The target was UPF0235 protein UF64_03575 from Rhodospirillales.

Target sequence: MSDPAPVLRSEPSGVRLFVRLTPKASRNAIGDVMVDANGQEQLKVSVTAVPENGKANQALIKLLAKAAKCPKSLVRIVSGQTDRTKTLLIDGNPEELMAKISQLTGRTDI

Starting nanobody, numbered sequentially along the chain: QWQLVESGGGLVQAGGSLRLSCTASGFIVGLYGTGWYRQTAGNEREWVAFIDEEGDTFYADSVKGRFTISRDNAKNTVYLQMNSLKPEDTAVYYCATRKRDKTTYATYTIYWGQGTPVTVSS

Predicted starting complex, target first:
Amino acid sequence: MSDPAPVLRSEPSGVRLFVRLTPKASRNAIGDVMVDANGQEQLKVSVTAVPENGKANQALIKLLAKAAKCPKSLVRIVSGQTDRTKTLLIDGNPEELMAKISQLTGRTDI
Amino acid sequence: QWQLVESGGGLVQAGGSLRLSCTASGFIVGLYGTGWYRQTAGNEREWVAFIDEEGDTFYADSVKGRFTISRDNAKNTVYLQMNSLKPEDTAVYYCATRKRDKTTYATYTIYWGQGTPVTVSS
């Protein structure tokens, strides 16, 4: 059990992405993949937005959708809506999304 | 009471064009993101195109350059202009609008139309 669970997984209706969100950061940024204490890989993401009233969630979704060139309305947070550790589901063609999102994690050849 | 009604489907020869309409009632369509999907027998629904509340448009690779999504807010209607149609575009076409939860901004409810069939003959 030494291999961490992957940051990004294909699903029939899209892709599942694990995120560690830092609100109230100095800038909006997509960072490196980290591994949590449970062996789950997480994509680090920073947003300047405050964590209250869904503002950080909105900023996270906006930042990821722009970077992946996919619609914001197809991104949802399915776990961790009020936590910094979040699971996102992105609806769409799984193969197209895996390719787009993998580039954000630094896990593909350029 | 949100309703979406598709129209404009039919039979067309390969290389032809169709314009699909998705008219919303019970809500203002321009406040939300709306997409077109298609389904062939025995397969899952495939995303085709999407227009968000800001008017930005997005397309599946298989339809880029041939299909155009647009919105007419005065008519509360989203359109899919389909040009250079191929037999592979034969499907039932559905529109869907996503209502984002405003409390957490985390999730959404999806409202579907009943579909309009498109057949492209060779």

All structures and binding effects described here were predicted by computation, and none was measured.

Round 1 tested E54Y in the binder's CDR2, and predicted binding got worse. E54 had formed a salt bridge with target K72, whereas the tyrosine variant could not be placed reliably on the target. Tyrosine has no negative charge to pair with a lysine, which probably accounted for the loss.

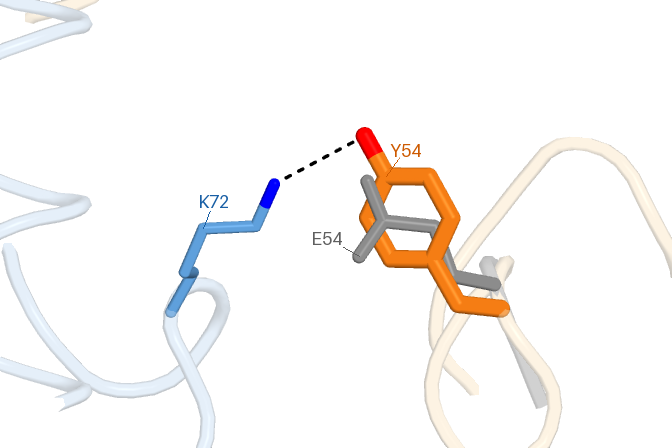
E54Y beside target K72, with the old side chain in gray, the new one in orange and the target residue in blue. In every panel, a dashed line is a polar contact in that particular model; some don't hold up in repeat predictions, and the text doesn't count them.

Round 2 went back to the starting design for E54Q, which was judged a probably worse binder. The model settled on no dependable binding arrangement. Glutamine keeps nearly the size and shape of glutamate but is neutral, so the result pointed to charge as the useful property opposite target K72.

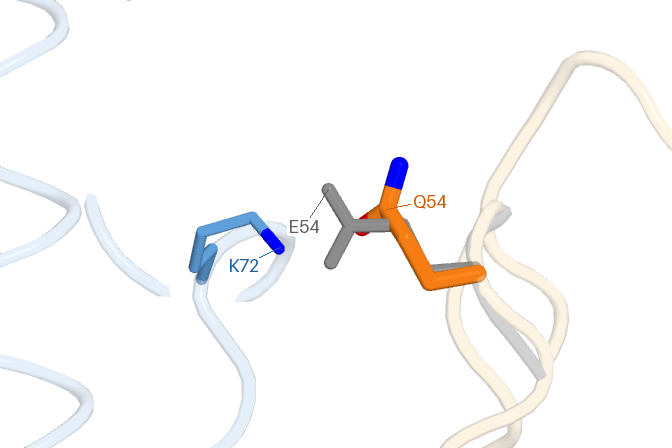
E54Q near target K72, with the variant laid onto the earlier design's pose.

In round 3, the computed effect of Y105R in CDR3 was strongly unfavorable. The Y105 ring had rested against N57, Q58 and I61 on a target helix, and the arginine variant's placement was uncertain. A flexible, charged chain was presumably a poor substitute for a broad aromatic face on this patch.

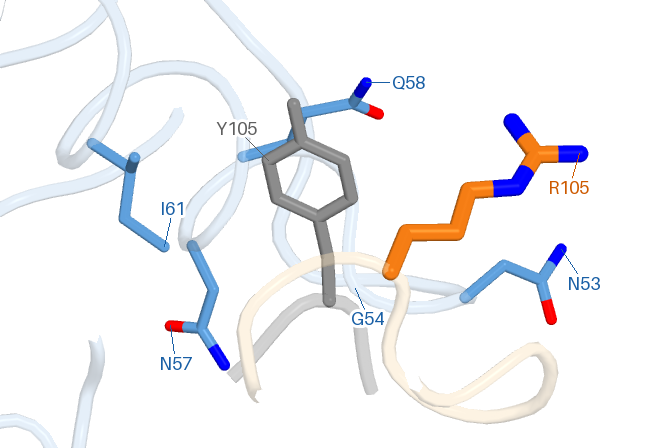
Y105R with target N53, G54, N57, Q58 and I61.

As a result of G33L in round 4, predicted affinity fell. G33, in CDR1, had only grazed target S73, and no trustworthy complex emerged with leucine. Glycine has no side chain, so its small contact may have reflected a tight space that a leucine would crowd.

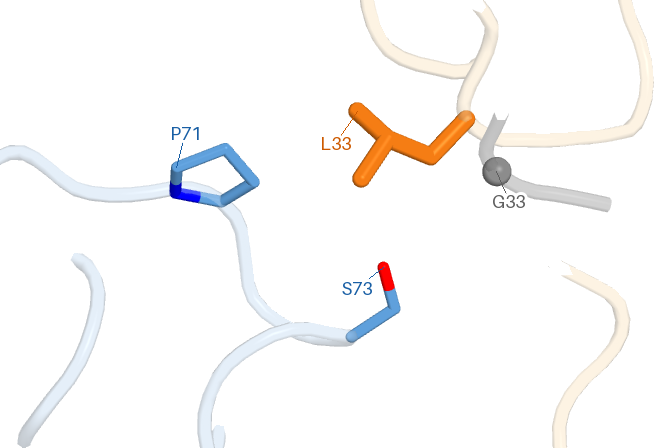
G33L with target P71 and S73.

When it came to Y105H in round 5, modelled binding got far worse. The variant had no well-defined position on the target. Histidine retains an aromatic ring, but a smaller and more polar one, and it probably could not cover target N57, Q58 and I61 as tyrosine had.

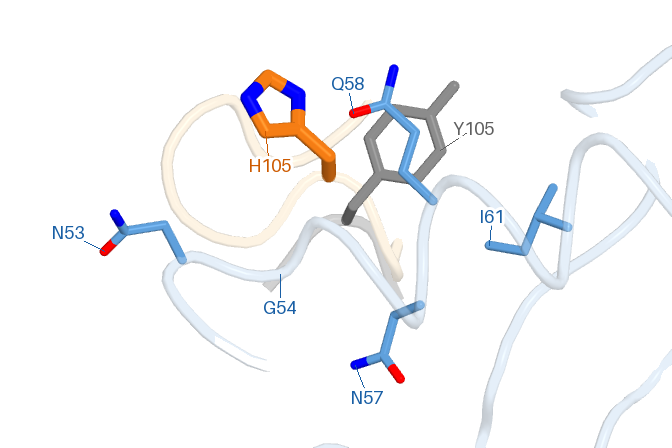
Y105H with target N53, G54, N57, Q58 and I61.

Round 6 made F58K in CDR2, and the prediction marked it as a much worse binder. F58 had lain against the target loop of K69, C70 and P71, while the lysine variant gave no reliable pose. The mutation removed a nonpolar ring suited to packing on proline and would have put a positive charge near target K69. Either could have contributed.

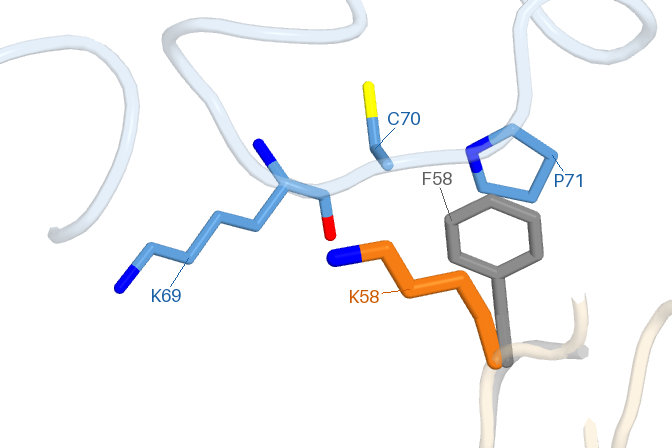
F58K laid onto the earlier design's pose, with target K69, C70 and P71.

For E53D in round 7, the predicted effect on binding was favorable. E53, in CDR2, had made only marginal contact with target S73, but D53 formed a salt bridge with target K72. The charge was unchanged, so the shorter side chain apparently held its carboxylate in a more useful place. This variant replaced the start as the working design.

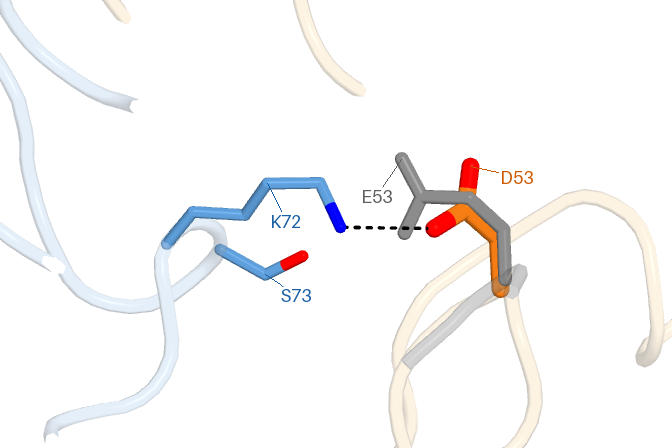
E53D with target K72 and S73.

Round 8 added R98V in CDR3, and as a result computed affinity rose sharply. R98 had packed against target S73 and L74 and formed a salt bridge with target D91. Valine kept only the S73 contact. Binder W47 also lost its packing on target L74, as did binder Y105 on target I61.

These losses did not explain the gain. One possibility was that a compact side chain fitted where a long, charged one had been costly to bury. R98V joined E53D in the working design.

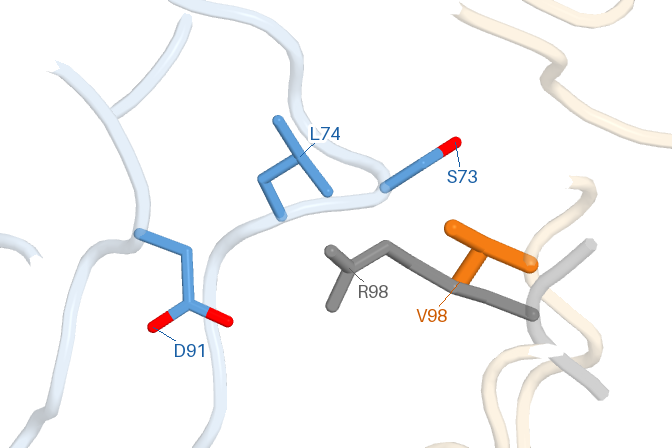
R98V with target S73, L74 and D91.

With T107I in round 9, predicted binding got worse. T107, in CDR3, had lightly brushed target R76, I77 and Q81, and isoleucine made no consistent contact. Such faint contacts explained little, though the threonine's hydroxyl or smaller size may have suited the local loop shape. T107 was retained.

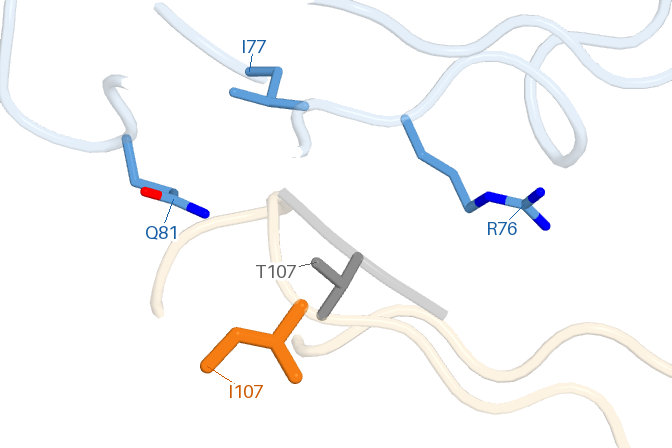
T107I with target R76, I77 and Q81.

Round 10 tried E54D, which the prediction rated a better binder. D54 preserved the salt bridge with target K72, and nearby binder D52 gained hydrogen bonds to the backbone of target K72 and S73 and to the S73 side chain. Unlike tyrosine and glutamine, aspartate kept the charge, and its shorter reach may have let CDR2 settle closer. The working design now carried E53D+E54D+R98V.

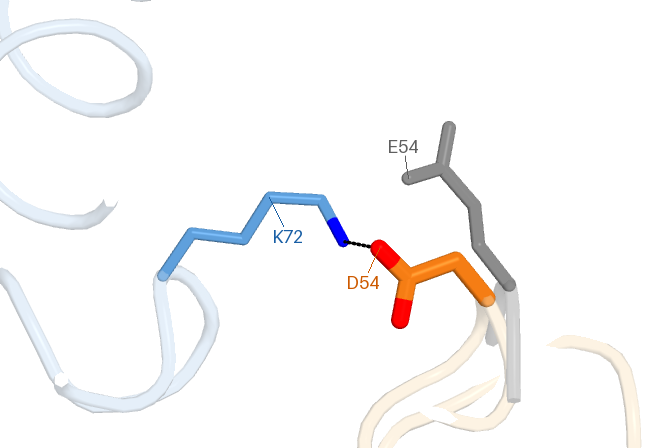
E54D with target K72.

In round 11, the modelled effect of D54F was strongly unfavorable. The acid that had paired with target K72 was gone, and the variant could not be positioned with confidence. This agreed with the earlier rounds at position 54, where every uncharged replacement, whether aromatic or polar, had fared worse than the acid it replaced.

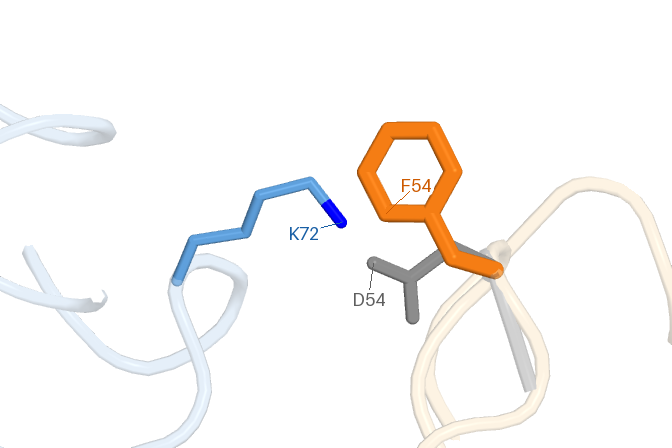
D54F laid onto the earlier design's pose, with target K72.

As a result of V98W in round 12, much predicted affinity was lost. Valine had packed against target S73, whereas tryptophan lay against target L74, and binder Y108 lost its own contact with that leucine. The large ring may have displaced a useful neighbor. Together with the arginine result, this suggested limited room at position 98.

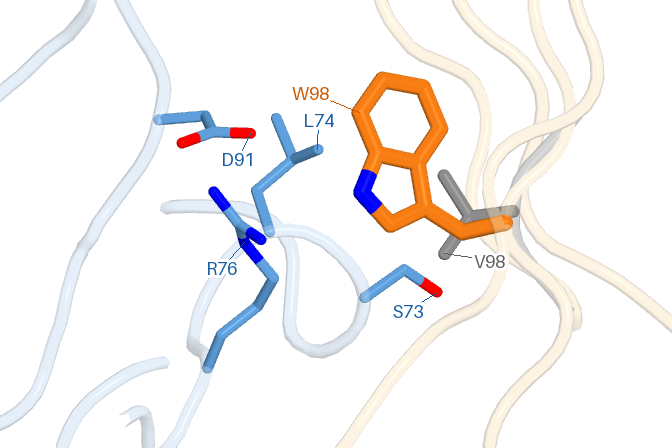
V98W with target S73, L74, R76 and D91.

When it came to T103N in round 13, computed binding stayed about where it was. Both side chains at this CDR3 position only skimmed target N53 and G54, as might be expected at a tolerant edge of the interface. Binder Y105 lost its packing on target G54 without evident cost. The working design kept T103.

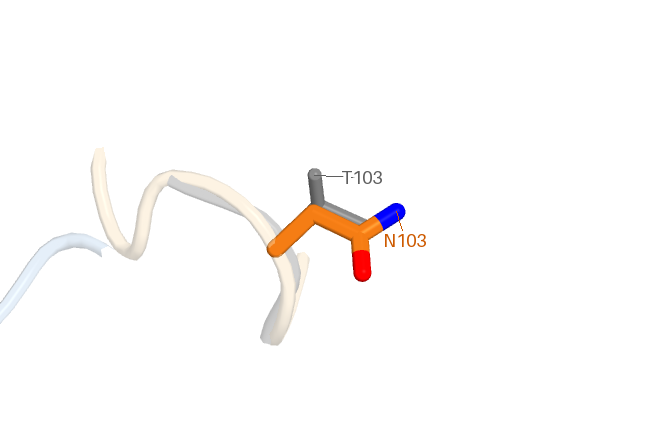
T103N, with no target residue close enough to be drawn.

Round 14 repeated Y105R on the updated working design, and it was predicted to be a worse binder. Here the tyrosine had covered target G54, N57, Q58 and I61. Arginine engaged only Q58, through packing and a hydrogen bond, while binder R100 gained a hydrogen bond to the backbone of target S73. The new polar contacts apparently did not repay the loss of broad ring packing, and Y105 stayed.

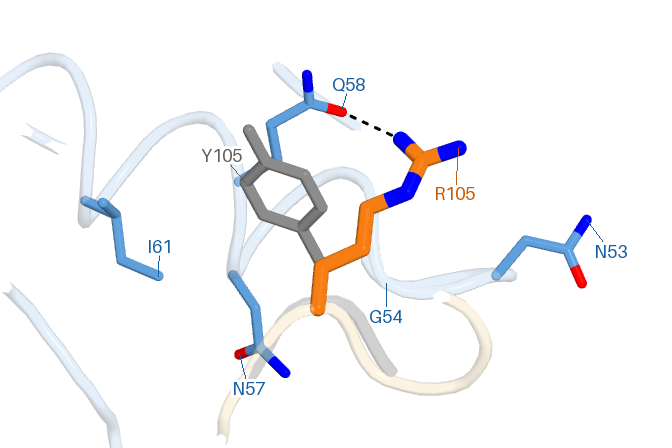
Y105R in the updated working design, with target N53, G54, N57, Q58 and I61.

For D52W in round 15, the expected effect on binding was strongly unfavorable. D52 had formed a salt bridge with target K72, along with hydrogen bonds to the backbone of target K72 and S73 and to the S73 hydroxyl. The tryptophan variant yielded no dependable complex. A bulky, neutral ring probably could neither reproduce that network nor fit in its place.

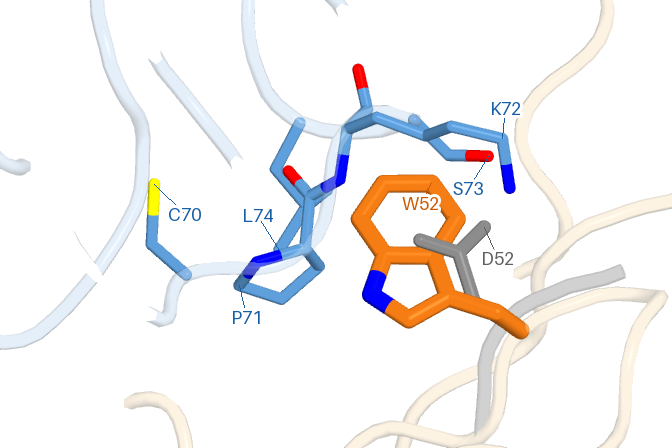
D52W laid onto the earlier design's pose, with target C70, P71, K72, S73 and L74.

Round 16 introduced G33S, and as a result modelled affinity dropped steeply. Where glycine had scarcely reached target S73, serine formed a hydrogen bond with it. However, binder F50 lost its packing on that residue, and binder D52 lost its bonds to the backbone of target K72 and S73.

Farther away, binder W47 gained packing on target P71, binder Y105 made a backbone hydrogen bond with target I77, and binder K64 came near the like charge of target K100. Even this small side chain seemed to shift the interface, consistent with the crowding proposed for leucine. G33 was kept.

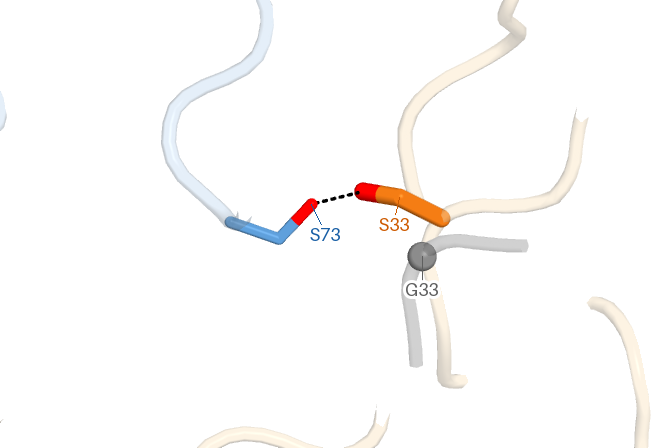
G33S with target S73.

With V98I in round 17, predicted binding was essentially unchanged. Isoleucine kept the packing on target S73 and also reached target L74. The site seemed to accept one extra carbon on a branched side chain without rewarding it, so the working design kept valine.

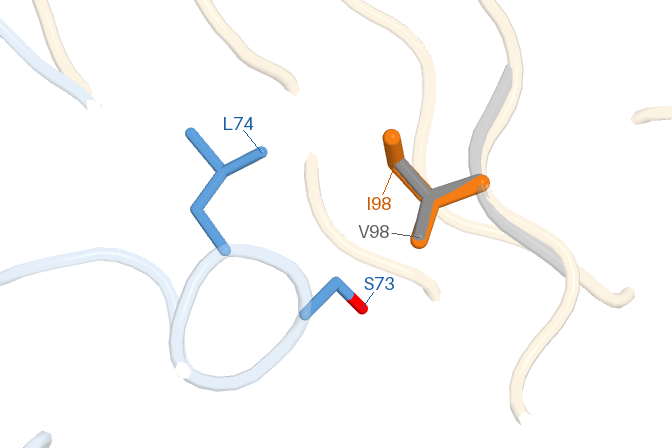
V98I with target S73 and L74.

The best design overall was E53D+E54D+R98V. It was predicted to bind far better than the start, and its interface was modelled with confidence.

Final sequence: QWQLVESGGGLVQAGGSLRLSCTASGFIVGLYGTGWYRQTAGNEREWVAFIDDDGDTFYADSVKGRFTISRDNAKNTVYLQMNSLKPEDTAVYYCATVKRDKTTYATYTIYWGQGTPVTVSS

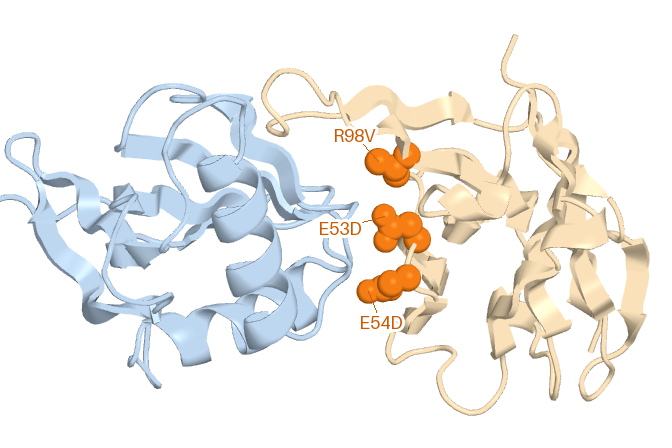
The whole final complex, with the target in pale blue, the binder in pale orange and the side chains that differ from the start as orange spheres.

Against this target, the predictions favored short acidic side chains at binder positions 52, 53 and 54, all paired with target K72, with D52 also hydrogen-bonding to target S73. They favored aromatic packing from binder F58 on the target's K69 to P71 loop and from binder Y105 on the helix bearing N57, Q58 and I61. Binder position 98 did best with a compact, branched, nonpolar residue, either valine or isoleucine, and position 33 with glycine.

Other modelled contacts were never tested by mutation. Binder F50 lay against target P71, S73 and L74, and binder Y108 against target L74 and R76. Binder R100 bonded to the target backbone at K72 and V75, binder A106 paired backbones with target I77, and binder Y37 bonded to target D91.

The predictions disfavored removing the charge at binder position 54, adding bulk at 33 or 52, placing arginine or tryptophan at 98, using isoleucine at 107, and replacing F58 or Y105 with basic or more polar residues. They generally preferred a close fit that preserved the acidic cluster and aromatic packing over an extra hydrogen bond or salt bridge.